The target was an arrestin-like N-terminal domain-containing protein from Amniota. Its site combined strand residues, some of them aromatic or positively charged, with neighbouring loops, and faced two helices of a 63-residue minibinder.

Target sequence: MSMVRSIELVLPKDAVYLAGSNLKGQVILTLNSTLVDPVVKVELVGRGYVEWNEEIGASRDYSREVICNNKADYVHKTKTFPVQDNWLSAGSHTFDFHFNLPPRLPSTFSSKTGHISYFIQASCMGREHILAKKRTYLLIQGTSDFHPDQSFQVPRGRWGGGERGPRELPGCQQLPSPEDSQKVATNQARN

Starting binder: DDELEDEIEEAEFFIMLVAQQLIQLIKSGGKSSPEEIKDKLKQLAEKIRRLIRLLEERRRQQQ

Here is the predicted structure of the unmutated complex.
């Protein structure tokens, strides 16, 4: 017998969005009981992730395989809905929202080693924990000429010669680089 | 639990996305190179393997 019966996201049926466009939708929250001091919010999140293997060692006979990764954040917008008198009665509540998509975003993308994903997430929080959440993934058509595989190019070869990690990713130099997971030399070492 | 379900949902999304991309490669007049189609098939296989690992993890958590 949870306080929240359901939380739903309503978005247009054709879910391809151009970078720079406006995204509109609704959050429909259905409650079994009154919530006091609820936080109802919706987030737009866009991020990239790439993962690859490198071998560390002098030869293949005694080397280790290590998983390396990199991450990027492209957008994170949050809207918190105002709640009259800080309580919501049992029943159905509808919250309209919109987001202006940034004009420069990479397209939704998947490769063997990584991806770029976008989603809308609605959540309802009580005093100390999330009571319900719902996520819906988006297809974004970007306005830049990123070649998504090239944005997250993995290291060449298993042994990595004198260079460790990607040399330089065209179109990704301006993106924030997440913390490298474990390699000191993965930041495009230059001899 | 909730984090695992988020990962399962993400994996399902990417399986669908990669499958749609494969269909578009095939429909592009049949002129897509066999290498492009092979690469997309490998991507699809990897996304499916990820989903299988996540579903097996969910099964273990329910025991």
């Amino acid at each position: 017998m949870s306080m929240v019966r359901s939380i739903e996201l309503v978005l247009p049926k054709d879910a391809v969005y151009l970078a720079g466009s406006n995204l509109k939708g609704q959050v429909i929250l259905t409650l079994n009981s009154t919530l006091v001091d609820p936080v109802v919010k919706v987030e737009l999140v866009g991020r990239g992730y790439v993962e690859w293997n490198e071998e560390i060692g002098a030869s293949r006979d005694y080397s280790r395989e290590v998983i390396c990764n990199n991450k990027a954040d492209y957008v994170h917008k949050t809207k918190t809905f105002p709640v009259q008198d800080n309580w919501l009665s049992a029943g159905s509540h509808t919250f309209d929202f919109h987001f202006n998509l940034p004009p420069r975003l990479p397209s939704t993308f998947s490769s063997k080693t990584g991806h770029i994903s976008y989603f809308i997430q609605a959540s309802c929080m009580g005093r100390e924990h999330i009571l319900a959440k719902k996520r819906t993934y988006l297809l974004i058509q970007g306005t830049s000429d990123f070649h998504p595989d090239q944005s997250f190019q993995v290291p060449r070869g298993r042994w990595g010669g004198g260079e460790r990690g990607p040399r330089e990713l065209p179109g990704c130099q301006q993106l924030p680089s997440p913390e490298d997971s474990q390699k000191v030399a993965t930041n495009q070492a230059r001899n | 639990d909730d984090e695992l379900e988020d990962e399962i949902e993400e994996a399902e999304f990417f399986i669908m996305l990669v499958a749609q991309q494969l269909i578009q490669l095939i429909k592009s007049g049949g002129k897509s190179s066999p290498e492009e189609i092979k690469d997309k098939l490998k991507q699809l296989a990897e996304k499916i393997r990820r989903l299988i690992r996540l579903l097996e993890e969910r099964r273990r958590q329910q025991q």

All structures and binding outcomes here were computed, not measured. Residues numbered above 63 belong to the target, and the others to the binder unless stated.

The first mutant was E9V+F13W+L17T, in helix 1. Phe13 had rested against the target's Thr108, Tyr137 and Leu139, while Glu9 and Leu17 only grazed the site. Basically, the set pushed predicted binding far downward. No reliable pose emerged. Tryptophan may have been too bulky, or the β-branched valine and threonine may have weakened the helix.

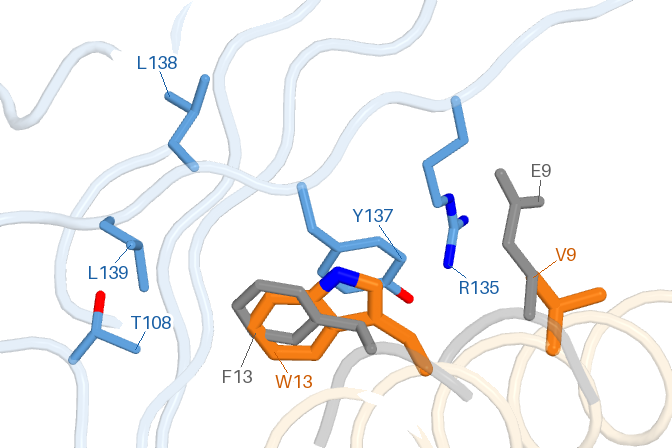
F13W and E9V near the target's Thr108, Arg135 and Tyr137, with old side chains gray, new ones orange and target residues blue. Only one of the repeated predictions is pictured each time, with dashes for its possible hydrogen bonds; a bond that most other predictions lack is treated as absent in the text.

In E10L+Q43L, Glu10 had touched Tyr137 and formed a salt bridge with the target's Arg47, while Gln43 in helix 2 had lain against Ser111 and Lys112. The pair, applied to this binder, yielded a tighter predicted binder and became the working design. Leu10 kept Tyr137 without the salt bridge, Leu43 kept Ser111, and Phe14 gained Phe109. Nonpolar packing may have repaid the lost ion pair, though neither leucine could be credited alone.

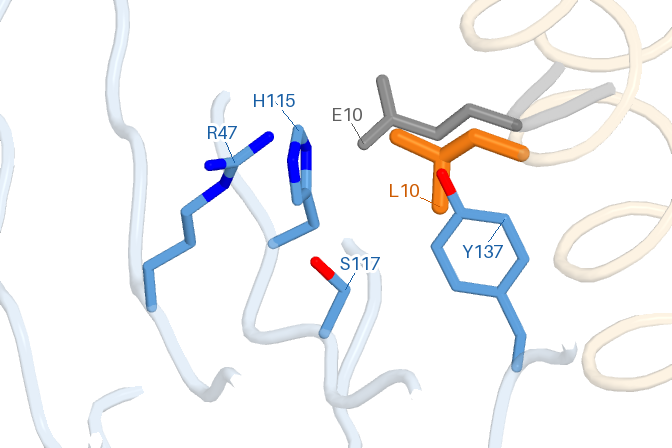
E10L beside the target's Arg47, His115 and Tyr137.

E9R+F14R+E46D altered the lightly engaged Glu9, the Phe14 ring that covered Phe109, Ser110 and His115, and Glu46, which leaned on Lys112. As far as predicted binding went, it was highly detrimental. Arg14 hydrogen-bonded to His115 and Ser117, but Arg9 approached the like-charged Lys134 and the shorter Asp46 lost Lys112. Added positive charge probably suited this basic surface poorly.

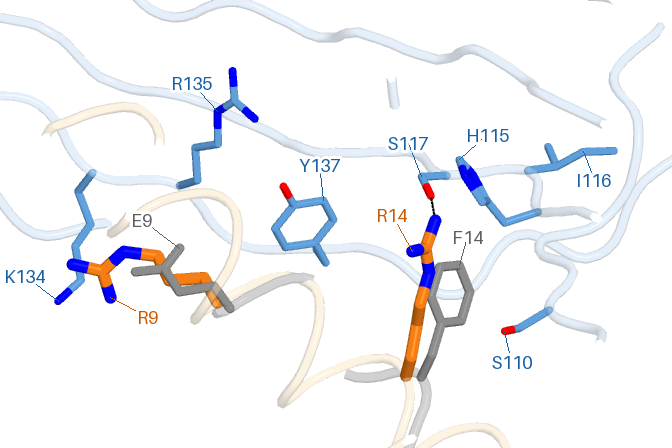
F14R and E9R near the target's His115, Ser117 and Lys134.

D6E+L43V lengthened Asp6, which formed salt bridges with Lys133 and Arg135, and shortened Leu43, which touched Ser111. Together they pushed modelled binding downward. Glu6 preserved both bridges and Asp2 added one to Lys133, whereas Val43 left Ser111 and only brushed Ser110. Lost reach at position 43 was a plausible cause.

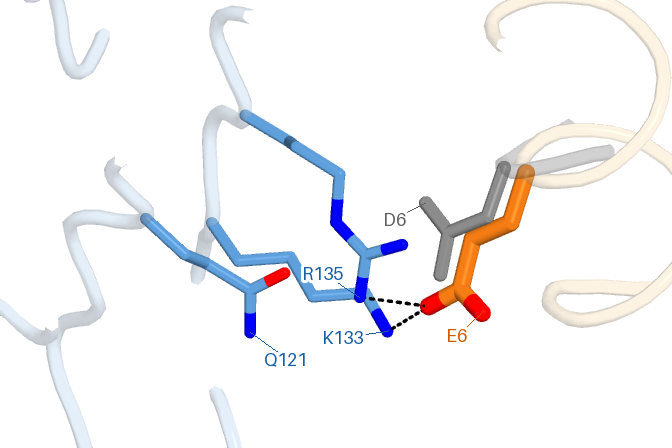
D6E beside the target's Lys133 and Arg135.

The mutant D6Y+L10W+F13V replaced the bridging Asp6 along with Leu10 and Phe13, both of which lay on Tyr137. It yielded a far looser predicted binder, with no dependable pose. Losing the acid and redistributing bulk around the tyrosine could each have contributed.

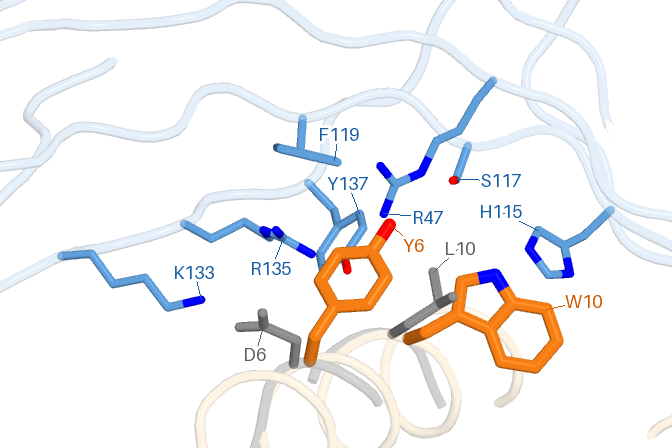
L10W and D6Y, laid onto the earlier design's pose, near the target's Lys133, Arg135 and Tyr137.

D6N+F14Y+L17A neutralized Asp6, added a hydroxyl to the ring over Phe109, Ser110 and His115, and trimmed Leu17, which skimmed Thr108 and Leu139. For computed binding, this was severely detrimental. The model could not place the binder with confidence. Asparagine resembles aspartate in shape but cannot form salt bridges, which may have been part of the cost.

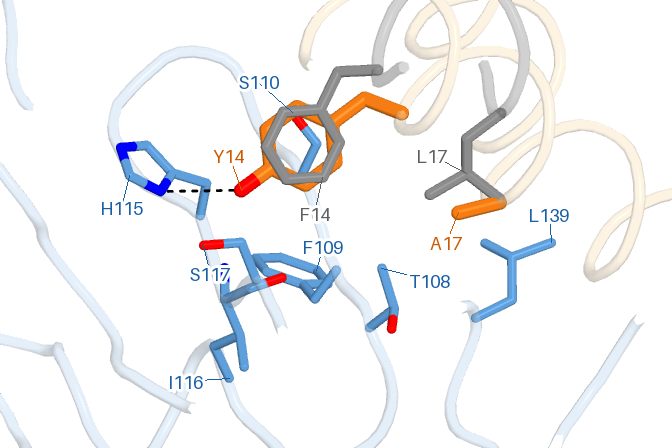
F14Y and L17A near the target's Thr108, Phe109, His115 and Leu139.

In D2Q+L10F+F14L, Asp2 had been at the fringe of Lys133, Leu10 on Tyr137, and Phe14 across Phe109, Ser110 and His115. The combination drove predicted binding sharply downward. Gln2 met Lys133 and Phe10 spread onto His115 and Ser117, but Leu14 scarcely reached the target. Helix 2 also lost its Glu46 contact and the Lys47 hydrogen bonds to Ser110 and Ser111, suggesting that the larger residue at position 10 changed how the binder sat.

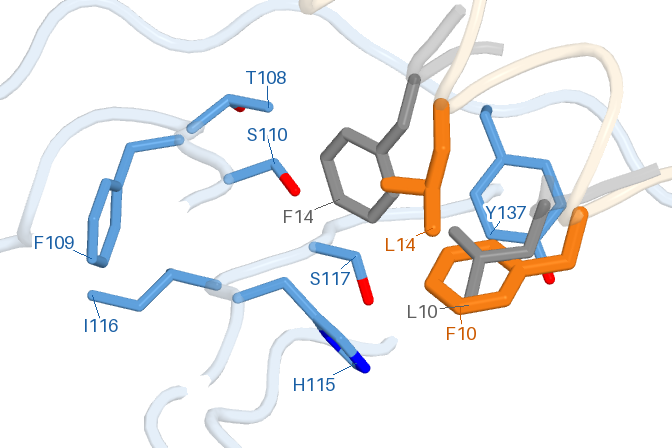
F14L and L10F near the target's Ser110, His115, Ser117 and Tyr137.

The single replacement E9Q took the charge from a side chain in marginal contact with Arg135 and Tyr137. Applied to the working design, it yielded a tighter predicted binder and was retained. Gln9 hydrogen-bonded to the Arg135 backbone and settled against Tyr137, while the Asp6 backbone gained a hydrogen bond to that tyrosine. An amide can donate a hydrogen bond where a carboxylate cannot, which probably suited the exposed strand backbone.

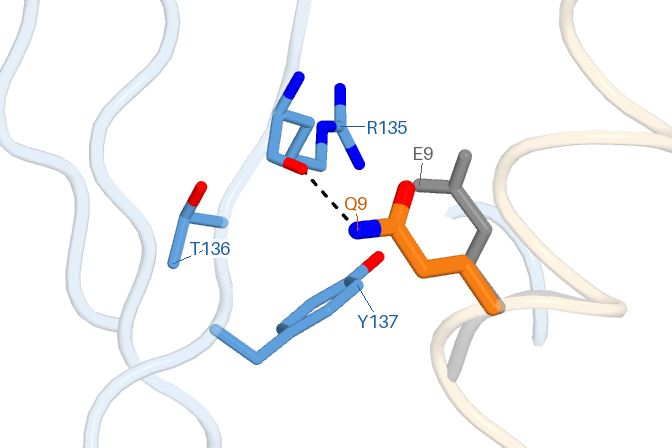
E9Q beside the target's Arg135, Thr136 and Tyr137.

D6G+L43I removed the side chain bridging Lys133 and Arg135 and reshaped the leucine on Ser111. Where predicted binding was concerned, it was strongly detrimental. Ile43 still touched Ser111, but Gly6 kept only the backbone bond to Tyr137. A new bridge from Asp2 to Lys133 apparently did not compensate, and glycine may also have loosened the helix.

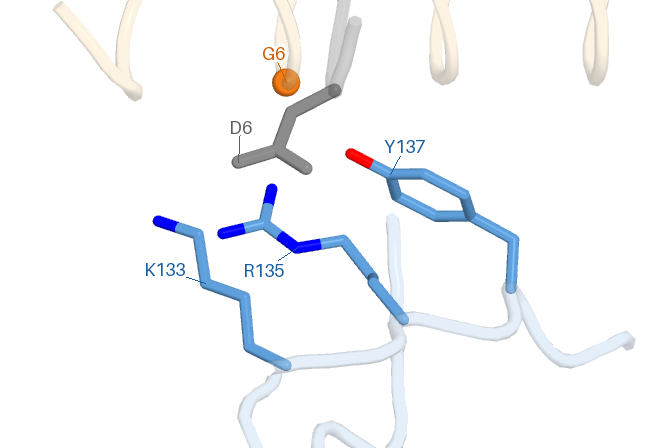
D6G near the target's Lys133, Arg135 and Tyr137.

F14L, taken alone, removed the ring lying on Phe109, Ser110 and His115. Basically, it left predicted binding where it stood, and the working design kept Phe14. Leu14 held only His115, but Leu17 picked up Phe109 and Gln9 leaned on Arg135. These gains perhaps offset the losses, making the ring dispensable.

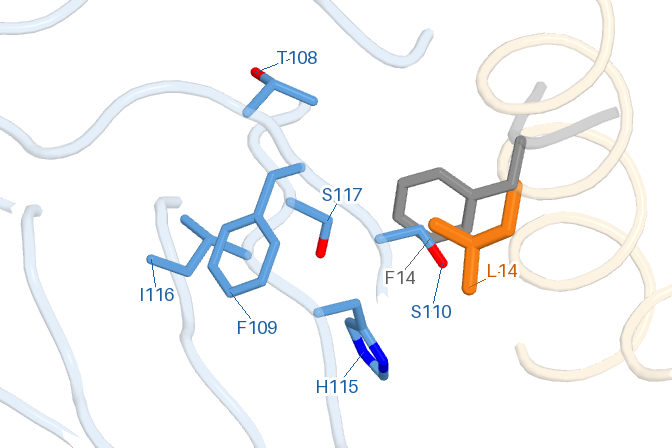
F14L near the target's Phe109, Ser110 and His115.

D6Y+Q9S+L17T changed the acid at Lys133 and Arg135, the amide bonded to the Arg135 backbone, and a leucine now resting on Leu139. The result was a much looser binder in the prediction, without a trustworthy pose. Tyrosine lacked the charge and serine probably the reach, so both links to Arg135 may have failed together.

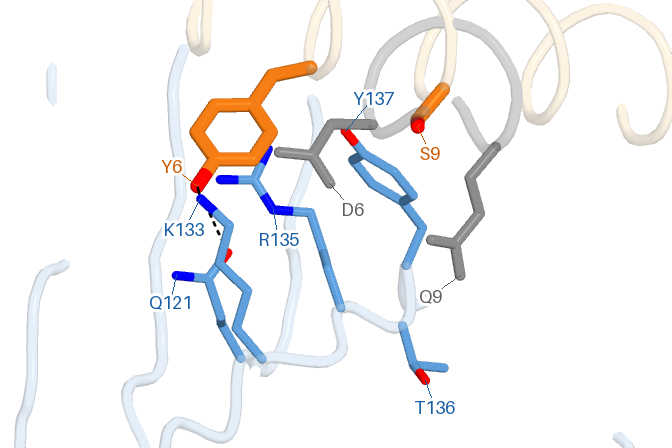
D6Y and Q9S near the target's Lys133, Arg135 and Tyr137.

L10F+R50L enlarged the leucine on Tyr137 and replaced a helix 2 arginine that had no lasting target contact. For modelled binding, the pair was highly detrimental. Phe10 added His115 and Leu50 stayed off the target, while the Asp6 backbone bond, the Phe14 contact with Phe109 and the Lys47 bond to Ser111 disappeared. Phe10 had now twice accompanied weaker attachment of helix 2, hinting at crowding, although Arg50 may have mattered within the binder.

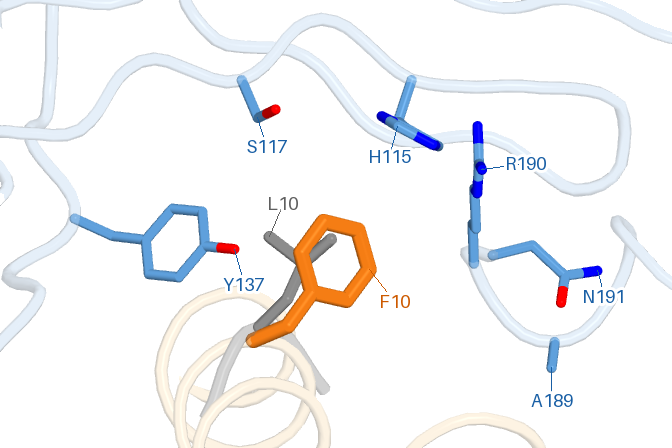
L10F near the target's His115, Ser117 and Tyr137.

In E7Q+Q9Y+L17F, Glu7 had made no consistent contact, Gln9 had engaged Arg135 and Tyr137, and Leu17 had touched Leu139. The set pushed predicted binding steeply downward. Yet Tyr9 kept the bond to the Arg135 backbone, and Phe17 covered Thr108, Phe109, Ser110 and Leu139. Only the Asp6 backbone bond was lost, so the contacts did not explain the drop.

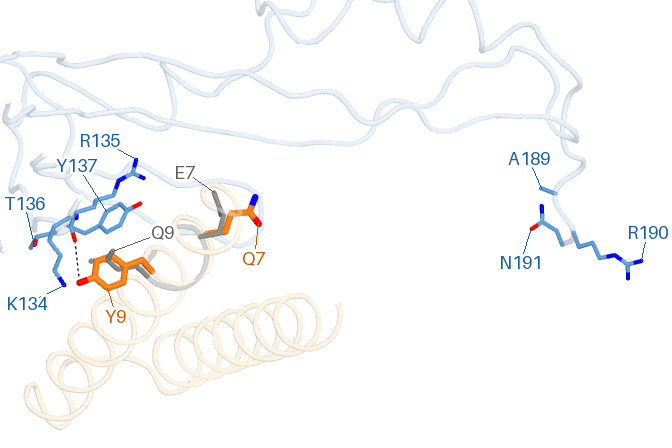
Q9Y and E7Q near the target's Lys134, Arg135 and Tyr137.

L10I+L17D+K47R altered the leucines on Tyr137 and Leu139 and the lysine hydrogen-bonded to Ser110 and the Ser111 backbone. Applied to the working design, it gave a far looser predicted binder. The pose shifted, with the new arginine bonding to the backbone of Ser111 and Lys112, and Ile10 adding His115 and Ser117. Asp6 traded its Lys133 bridge for one with the target's Arg47, and Asp17 hardly met Leu139. A carboxylate facing that nonpolar patch may have prompted the move.

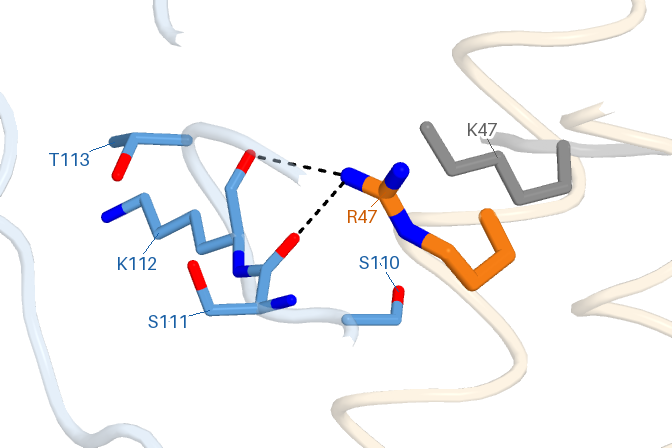
K47R beside the target's Ser110, Ser111 and Lys112.

E7W put a large ring in place of a glutamate that had not steadily touched the target. As far as computed binding went, it was detrimental. Trp7 merely grazed His115. The contacts offered no clear cause, though giving up negative charge near a basic site may have counted.

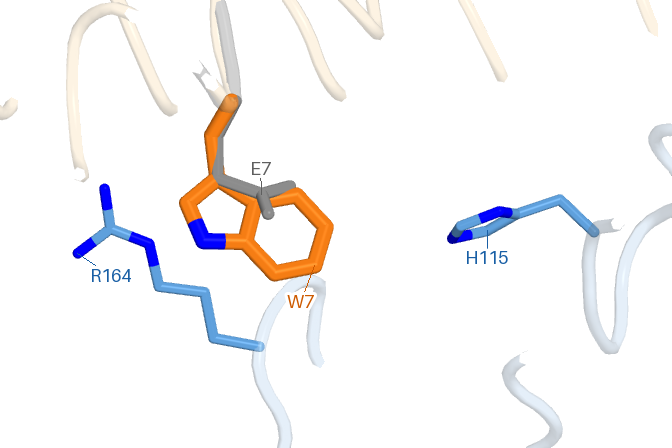
E7W, with the old binder laid onto the new pose, near the target's His115 and Arg164.

F14L+L17F+E46M replaced the ring over Phe109, Ser110 and His115, the leucine on Leu139 and the glutamate against Lys112. It pushed predicted binding upward and became the working design. Leu14 kept His115, Phe17 spanned Thr108, Phe109, Ser110 and Leu139, and both Met46 and Leu43 lay against Lys112. Phe17 had made the same contacts in a much weaker mutant, so its value probably depended on its neighbours. Leu14 may have left it room, while methionine could suit the lysine's hydrocarbon stem, but these effects were not separated.

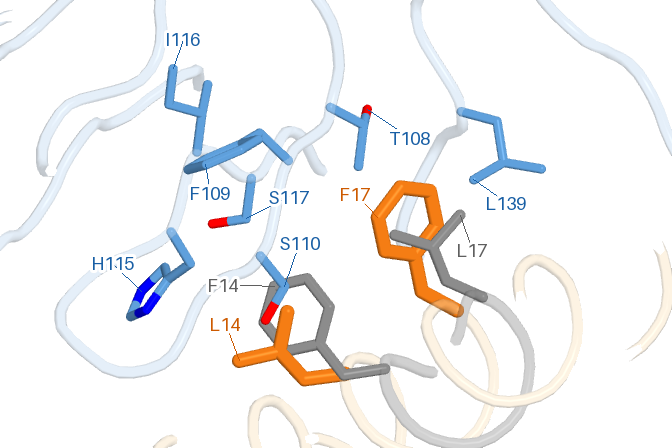
F14L and L17F near the target's Thr108, Phe109, Ser110, His115 and Leu139.

That mutant, carrying E9Q+E10L+F14L+L17F+Q43L+E46M relative to the start, was the best overall. It had a confidently modelled interface and was predicted to bind far better than the starting design.

Final binder: DDELEDEIQLAEFLIMFVAQQLIQLIKSGGKSSPEEIKDKLKLLAMKIRRLIRLLEERRRQQQ

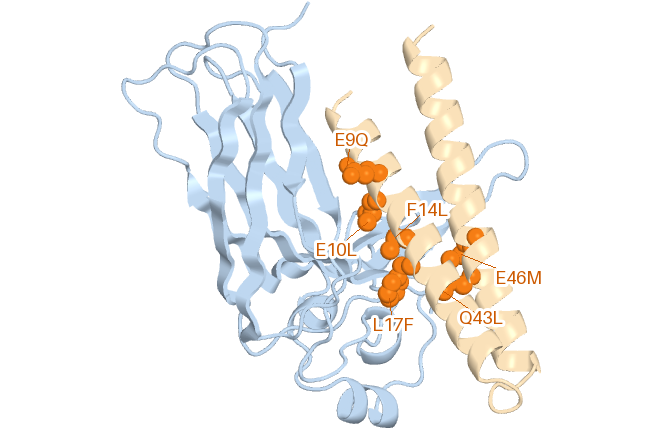
The final complex, with the target pale blue, the binder pale orange and side chains that differ from the start as orange spheres.

The predictions favored a helix 1 with aspartate at position 6, paired with the target's Lys133 and Arg135, and glutamine at 9, bonded to the Arg135 backbone. E9Q was the only gain traced to a single replacement. Beyond these polar anchors they favored a nonpolar face, with leucine at 10 on His115 and Tyr137 and phenylalanine at 13 on Thr108, Tyr137 and Leu139. Position 14 accepted leucine or phenylalanine, and a ring at 17 fared best alongside Leu14. On helix 2, they favored Leu43 and Met46 against the target's Ser111–Lys112 loop, with Lys47 supplying hydrogen bonds.

They disfavored tryptophan at 7 and, on evidence from combined replacements only, loss of the acid at 6, arginines at 9 and 14, aromatic rings at 10, small or polar residues at 17 and β-branched ones at 43. Additional contacts alone were no assurance of tighter predicted binding.